Mutational analysis of a nanobody against a Brevundimonas HxlR-type protein

The nanobody covers a surface of helices, strands and loops on an HTH hxlR-type domain-containing protein from an unclassified Brevundimonas. The patch is rich in arginine, with nonpolar valines and prolines alongside.

Target sequence: MDTASHHHFHPVDRRVQAGECVVDAALDLIGGKWKGMIVYQLLSAESLRFNALKRHVGDITQRMLTKQLRELEDAGLVSRTVYAEVPPRVEYRLTQAGRGLAPVVAALRDWGETHLRLRATEDAT

Starting nanobody: EVQLVESGGGLVQAGGSLRLSCVASGIDVNLDFMAWYRQPPGNERDWVATIARDETFYADSVKGRFTVSRDNAKNTLYLQMNSLEPEDTATYYCWDEDLEIWGQGTLVTVSS

The predicted pose of the binder on its target:
């Protein structure tokens, strides 16, 4: 029995297999108010503890940050590691797939600097 | 603002059992990464147990005797302490690892 060509897929992978647009699926994984900033902060650091991430993201509640991180984990973009030291420590980092978002984040930043910052400057006469 | 309040401490004979509770209050609190610590008389605070989502961890001195659990609907962390020994005498504190806040503590005294 050869299963090398058949793997259990993440729910988003099943949507793409069913013919959904990959750009739409990708936006669902990282869209919303908080996920882009979370990914950005984790690209800027090797790993972060929850409270440090909460401080970097800004005015986000514990409940909302927990929800966002669980969704990013379920999407396969963030890894949560429990280090069984005394006492245990938990850290968050990007997976290999999550690190693949670096050029996407860079492109969004570059576009924003060109098209959003420049427009704000031109509006100030 | 989140506050942690422990209860359930008291005097118990060796070999007995006790269940501690830690109620978290606050609008946007959860119990995703919580711990119990204890401070024996005249000593530093020592780690006792941790619950991180569905994983639990215990100090060697309490493994097999203590069980940490939580009830998210009640925002309550529990420590079930069985087969208590005089060495378990301490003030017990709950700790929210994500928010880095302490409770006020509850005293447990185990008599011989």
């Amino acid at each position: 029995m050869d299963t090398a060509s058949h793997h259990h897929f993440h729910p988003v992978d099943r949507r793409v297999q069913a013919g959904e647009c990959v750009v739409d699926a990708a936006l669902d994984l990282i869209g919303g108010k908080w996920k882009g900033m979370i990914v950005y902060q984790l690209l800027s650091a090797e790993s972060l503890r929850f409270n440090a991430l909460k401080r970097h993201v800004g005015d986000i509640t514990q409940r909302m940050l927990t929800k966002q991180l669980r969704e990013l984990e379920d999407a396969g973009l963030v890894s949560r590691t429990v280090y069984a030291e005394v006492p245990p420590r938990v850290e968050y980092r990007l997976t290999q797939a999550g690190r693949g978002l670096a050029p996407v984040v860079a492109a969004l930043r570059d576009w924003g600097e060109t098209h959003l910052r420049l427009r704000a400057t031109e509006d100030a006469t | 603002e989140v506050q942690l309040v422990e209860s359930g401490g008291g005097l118990v004979q060796a070999g007995g059992s006790l269940r501690l509770s830690c109620v978290a209050s606050g609008i946007d609190v959860n119990l995703d990464f919580m711990a119990w610590y204890r401070q024996p008389p005249g000593n530093e605070r020592d780690w006792v147990a941790t619950i991180a989502r569905d994983e639990t961890f215990y100090a060697d001195s309490v493994k097999g005797r203590f069980t940490v659990s939580r009830d998210n609907a009640k925002n309550t962390l529990y420590l079930q302490m069985n087969s208590l020994e005089p060495e378990d005498t301490a003030t017990y504190y709950c700790w929210d690892e994500d928010l880095e806040i302490w409770g006020q503590g509850t005293l447990v005294t185990v008599s011989s």

All structures and outcomes are computed predictions, with no experimental check. Residues are numbered sequentially along each chain, not by an antibody scheme. Mutations are always in the nanobody, and each variant is compared with the parent sequence, the best design so far.

1. N30W, T50Y and D98H alter all three CDRs. N30 hydrogen-bonds to target Q62 and T66, T50 rests on target P88, and D98 lies against target F50. The variant ranks far worse. It has no reliable placement, so the larger side chains cannot be judged separately.

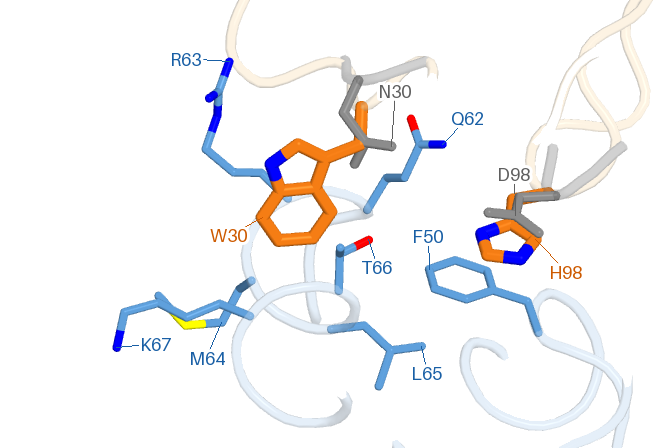
N30W and D98H overlaid on the parent pose near target F50, Q62 and T66, with old side chains gray, new ones orange and target residues blue. Each close-up shows one of several predicted models, with close polar atoms joined by dashes; only those that persist from model to model count as bonds in the text.

2. T50I alone changes the CDR2 contact with target P88. It is predicted to impair binding severely, and the nanobody's position becomes uncertain. Isoleucine keeps threonine's branching, so the added bulk or missing hydroxyl may be responsible.

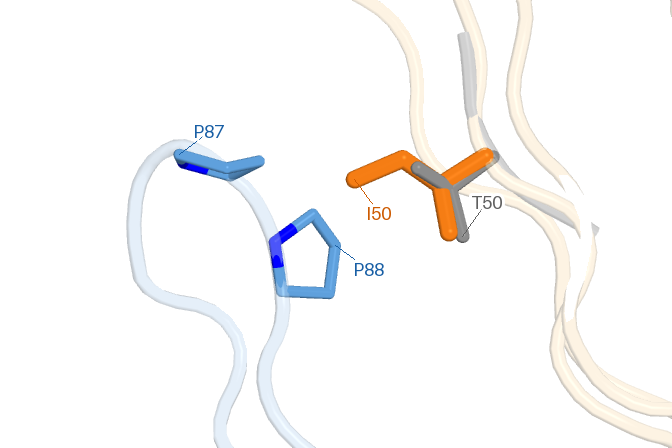
T50I overlaid on the parent pose beside target P87 and P88.

3. F57H, E97P and L99F replace, respectively, a ring against target V82, A84 and P88, a salt bridge to target R49, and a contact with target Q62. The modelled interface deteriorates sharply, leaving no dependable pose. Lost charge, reduced nonpolar packing or a proline-constrained CDR3 could each contribute.

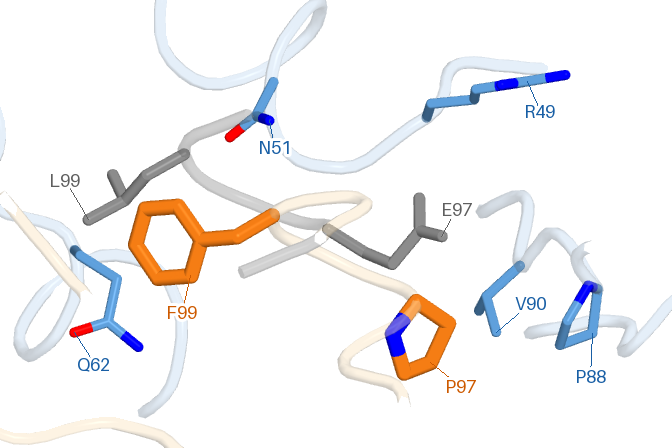
L99F and E97P with target R49, N51 and Q62.

4. I27T, E97D and L99R are combined. I27 has no steady contact, E97 pairs with target R49, and L99 meets target Q62. This is a much poorer predicted binder. Its contacts are unresolved, although an extra arginine plausibly suits this basic surface badly.

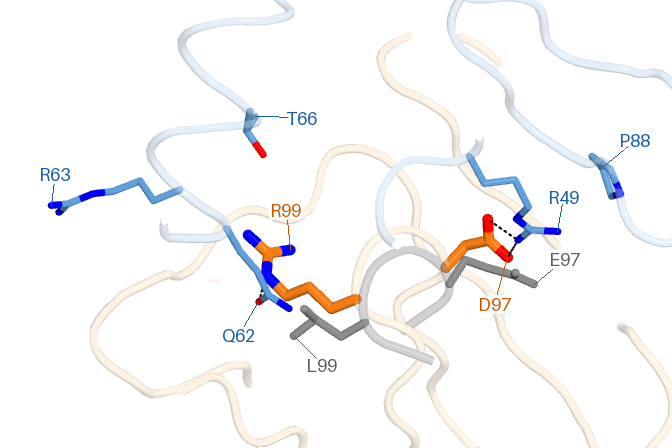
L99R and E97D with target R49, Q62 and R63.

5. R53G removes a CDR2 side chain that forms a salt bridge with target E73 and lies against the like-charged target R70 and R80. It is predicted to destabilize the complex greatly, and no clear pose emerges. The salt bridge and packing may outweigh the repulsion, or glycine may loosen the loop.

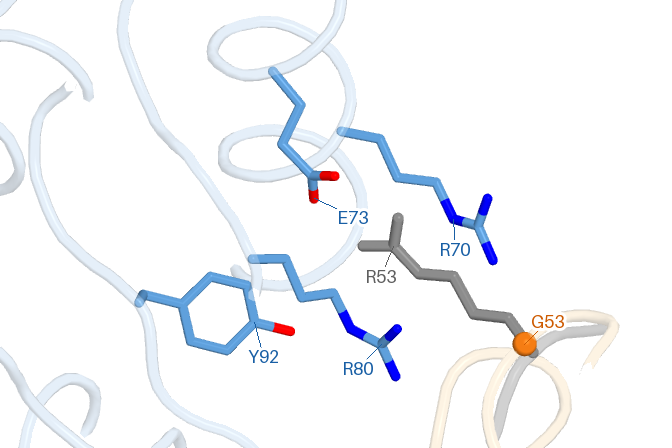
R53G overlaid on the parent pose near target R70, E73 and R80.

6. F33W, R53Q and F57M alter the packing on target R89 and V90, the salt bridge to target E73, and the ring over target V82, A84 and P88. The variant ranks far worse and cannot be placed with confidence. Loss of R53 is a plausible contributor, given variant 5.

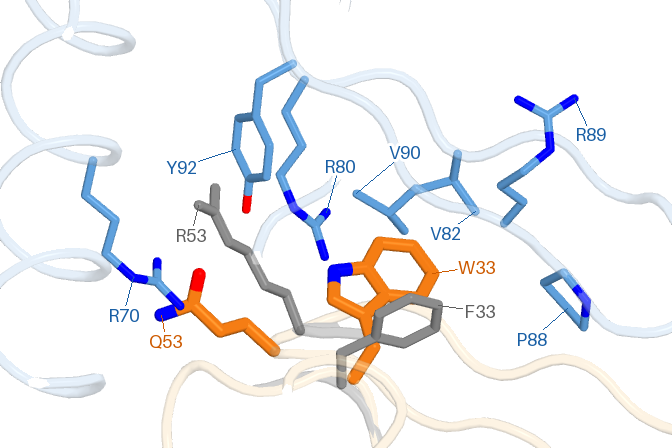
F33W and R53Q overlaid on the parent pose near target R70, R80, R89 and V90.

7. D28G, E97D and D98N change three acidic residues. D28 touches target T61 and shares a backbone hydrogen bond with target R63, while E97 and D98 meet target R49 and F50. The modelled interface improves, and this becomes the parent sequence. Of those contacts, only the one with target T61 goes. N98 adds a backbone hydrogen bond to target N51, and binder D32 settles against target T66. The loops may seat better, but no mutation is isolated.

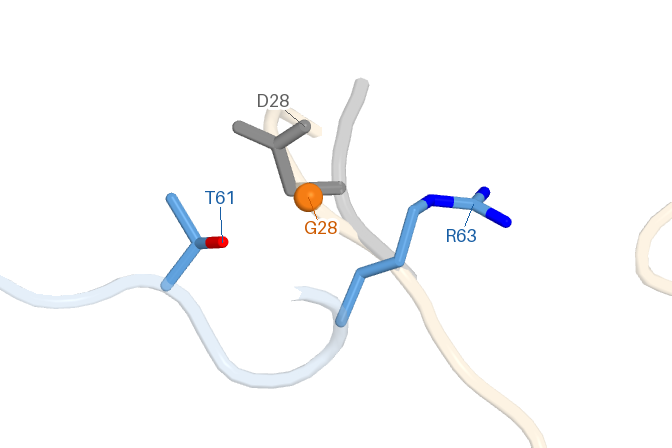
D28G with target T61 and R63.

8. G28D, F33H and N98F affect the backbone bonds to target R63 and N51 and the packing on target F50, R89 and V90. They are predicted to impair binding greatly. H33 gains a hydrogen bond to target R80, but binder positions 28, 29, 30 and 98 lose their backbone bonds to the target, which probably costs more.

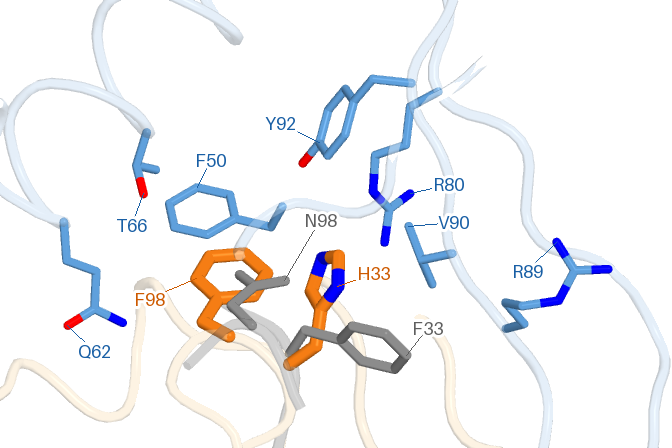
N98F and F33H with target F50, R80 and V90.

9. N30D puts a charge on a CDR1 residue that hydrogen-bonds to target Q62 and T66 and also touches target R63. The variant is a better predicted binder and becomes the parent sequence. The contacts are unchanged, so the gain may be electrostatic: aspartate keeps asparagine's shape while complementing the nearby arginine.

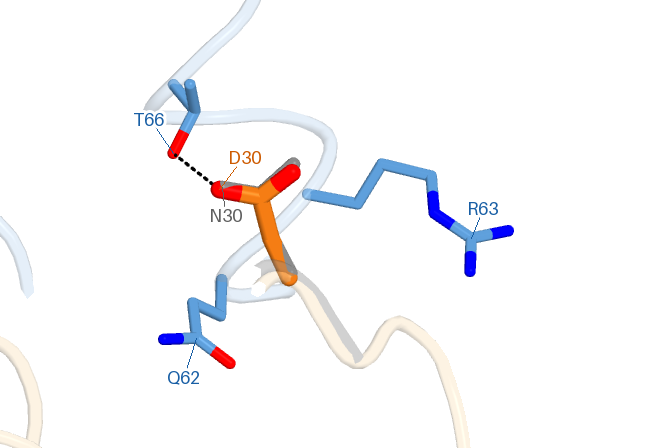
N30D with target Q62, R63 and T66.

10. G28P, A52I and L99T come together. G28 bonds to the backbone of target R63, A52 grazes target R80, and L99 lies against target K54 and Q62. The variant ranks far worse. I52 reaches target V82 and V90, but position 28 loses its bond and binder D30 disengages from target Q62 and R63. Proline, rigid and lacking an amide hydrogen, may unseat CDR1.

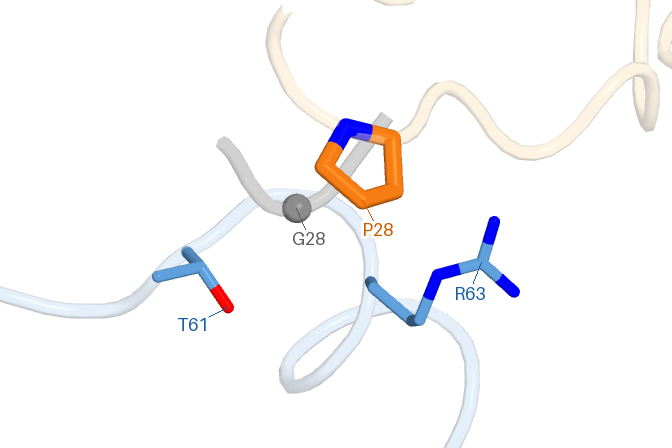
G28P with target T61 and R63.

11. V29L enlarges a CDR1 residue whose backbone bonds to target R63. It is predicted to destabilize the complex. The bond persists, so the contacts do not explain the decline.

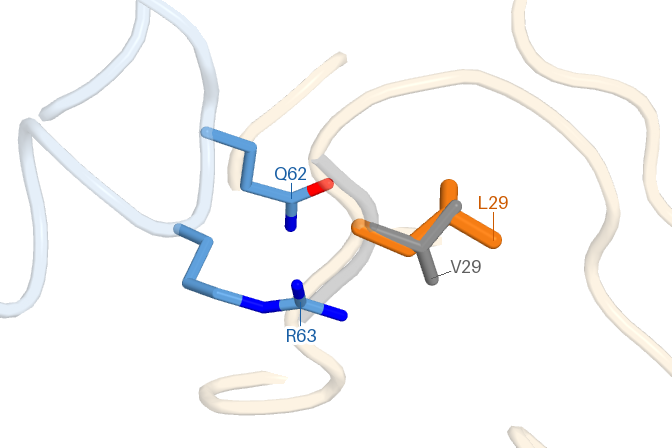
V29L with target Q62 and R63.

12. D30Y, L99F and E100D change residues that contact, respectively, target Q62, R63 and T66, target K54 and Q62, and target R49 and N51. The modelled interface deteriorates severely, with no trustworthy pose. Tyrosine removes the charge favored in variant 9, and the shorter D100 may reach target R49 less easily.

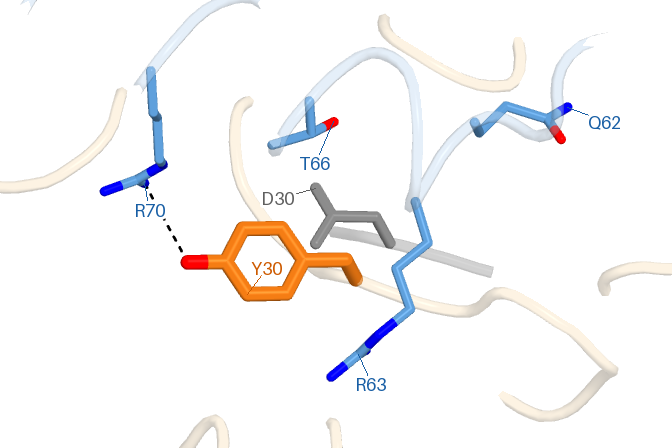
D30Y with target Q62, R63, T66 and R70.

13. T50S removes a methyl group from the residue resting on target P88. The result is a much poorer predicted binder of uncertain placement. Since isoleucine also fares badly, the position appears to need both threonine's shape and its hydroxyl.

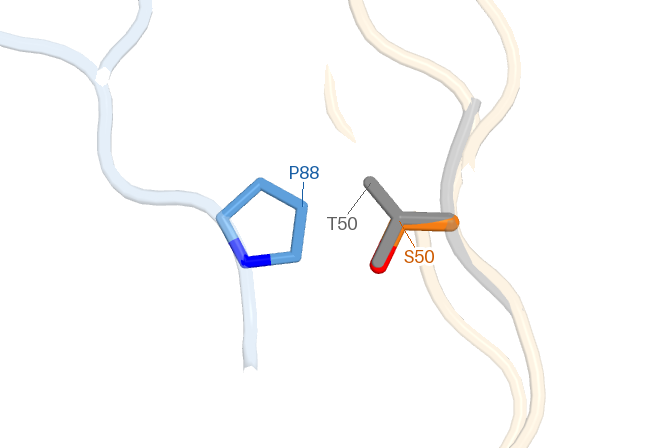
T50S overlaid on the parent pose beside target P88.

14. I27Y and E55L replace residues that only brush target T61 and V82, while D96S alters a CDR3 hydrogen-bond partner of target Q62. The variant ranks far worse and yields no reliable contacts. Losing the D96 carboxylate may matter, though the other mutations cannot be excluded.

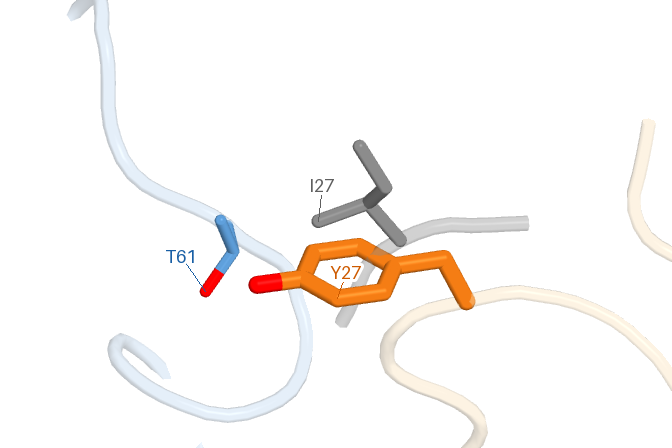
I27Y with target T61.

15. V29P, D32R and E100A affect a backbone bond to target R63 and salt bridges to target R70 and R49. They are predicted to destabilize the complex strongly. The pose is undetermined, but removing two acids and adding an arginine probably works against the target's positive charge.

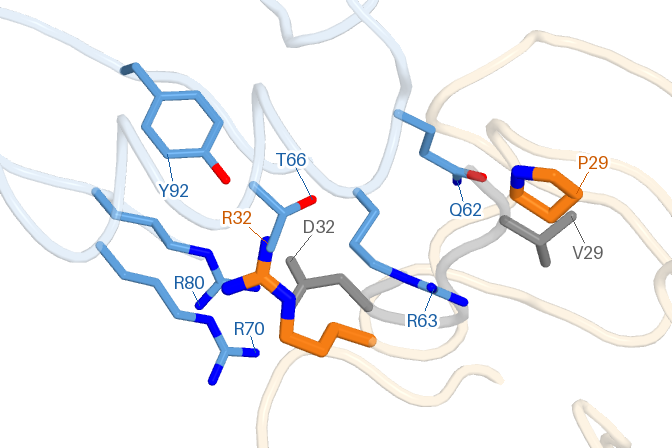
D32R and V29P overlaid on the parent pose near target R63, T66 and R70.

16. A52R lengthens a CDR2 side chain in marginal contact with target R80. It is predicted to impair binding severely. R52 reaches target V82 and binder L99 gains a backbone bond to target N51, but binder F33 and T50 lose their packing on target R89 and P88. The long, charged side chain may push that target loop away.

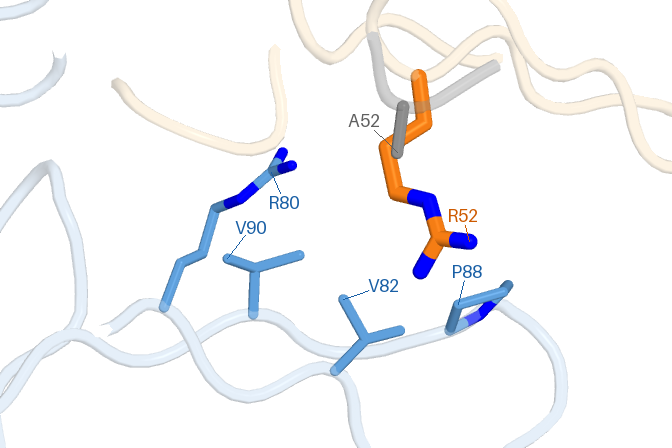
A52R with target R80, V82, P88 and V90.

17. V29A, F33N and A52I change residues that respectively bond to target R63, lie on target R89 and V90, and graze target R80. They are predicted to stabilize the complex and enter the parent sequence. A29 keeps its backbone bond, N33 only skims target V90, and I52 covers target V82 and V90. Binder D30, D97 and L99 gain hydrogen bonds to target Q62, R49 and N51, respectively. Isoleucine may take over the lost ring's nonpolar role, but A52I also occurs in variant 10, so the credit belongs to the combination.

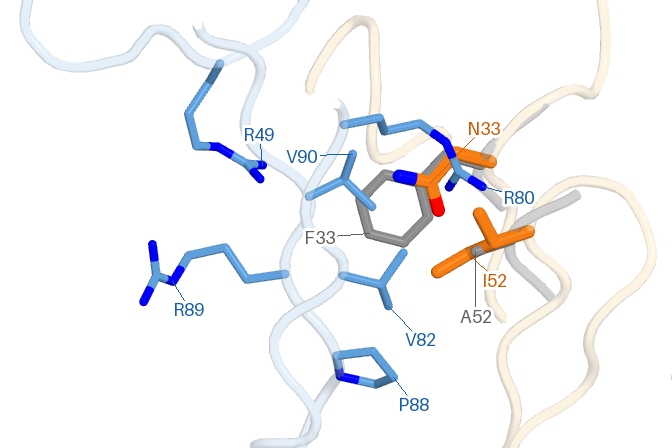
A52I and F33N with target R80, V82, R89 and V90.

18. G28N, D97L and L99T are combined. G28 bonds to target R63, D97 holds target R49 by a salt bridge and a backbone bond, and L99 contacts target N51, K54 and Q62. The modelled interface deteriorates greatly. N28 keeps its bond and adds contact with target T61, whereas L97 loses target R49 and T99 retains only target Q62, pointing to CDR3 as the likely cause.

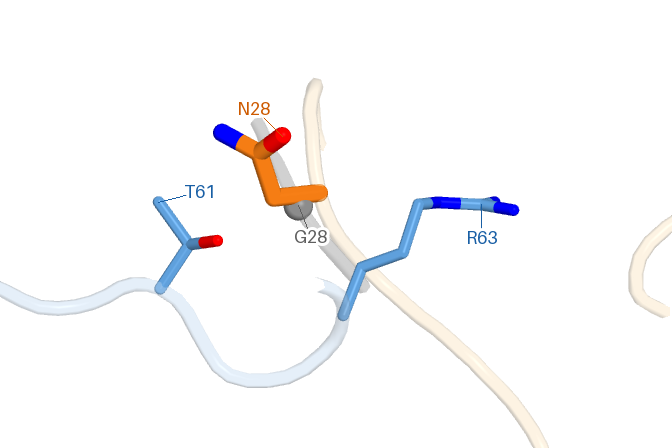
G28N with target T61 and R63.

19. I27Y and N33T alter light contacts with target T61 and V90, and N98Y replaces a residue engaging target F50 and N51. The variant ranks far worse. Y98 hydrogen-bonds to target R80 and Y92 but loses the backbone bond to target N51. Binder D32 gains a salt bridge to target R80, while binder D30 and D97 lose hydrogen bonds. Accommodating the ring may shift both loops.

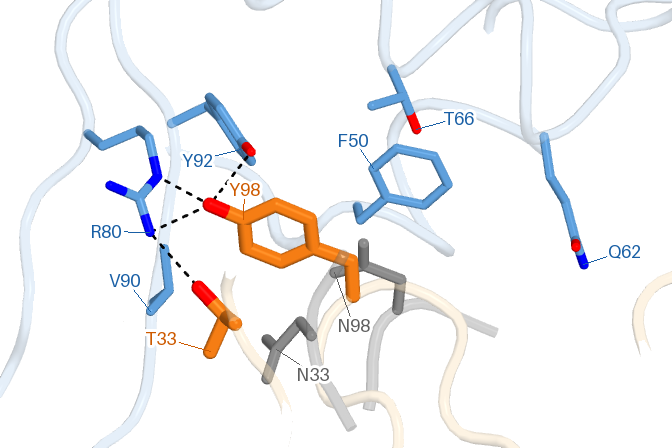
N98Y and N33T with target F50, R80, V90 and Y92.

Variant 17 is the best design overall. It carries D28G, V29A, N30D, F33N, A52I, E97D and D98N, ranks far better than the starting nanobody, and has a confidently predicted interface.

Final nanobody: EVQLVESGGGLVQAGGSLRLSCVASGIGADLDNMAWYRQPPGNERDWVATIIRDETFYADSVKGRFTVSRDNAKNTLYLQMNSLEPEDTATYYCWDDNLEIWGQGTLVTVSS

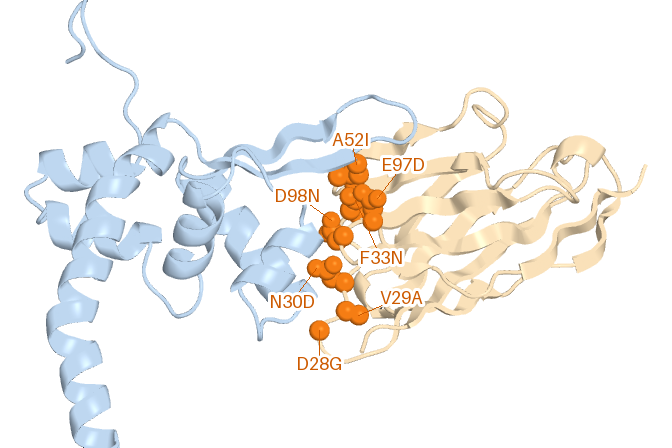
The final complex, with the target pale blue, the nanobody pale orange and side chains that differ from the start as orange spheres.

The predictions favor a compact CDR1, with G28, A29 and D30 making backbone bonds to target Q62 and R63. They also favor acids facing the target's arginines: binder D30 near R63, binder D32 at R70, and binder D97 and E100 at R49. Elsewhere in CDR3, D96 bonds to target Q62, while N98 and L99 hold target N51 through their backbones.

On the nonpolar patch, the favored design sets framework W47 against target V86, P87 and P88, binder T50 and F57 against target P88, and binder I52 against target V82 and V90. Binder R53 supplies a positive partner for target E73. Single mutations support D30, T50 and R53 most directly; the other preferences rest on combinations or modelled contacts.

The predictions disfavor replacing binder T50 or R53, and placing leucine at position 29 or arginine at 52. Less directly, they argue against prolines in the contact loops, aromatic rings at positions 30, 98 and 99, and trading backbone hydrogen bonds for new side-chain contacts.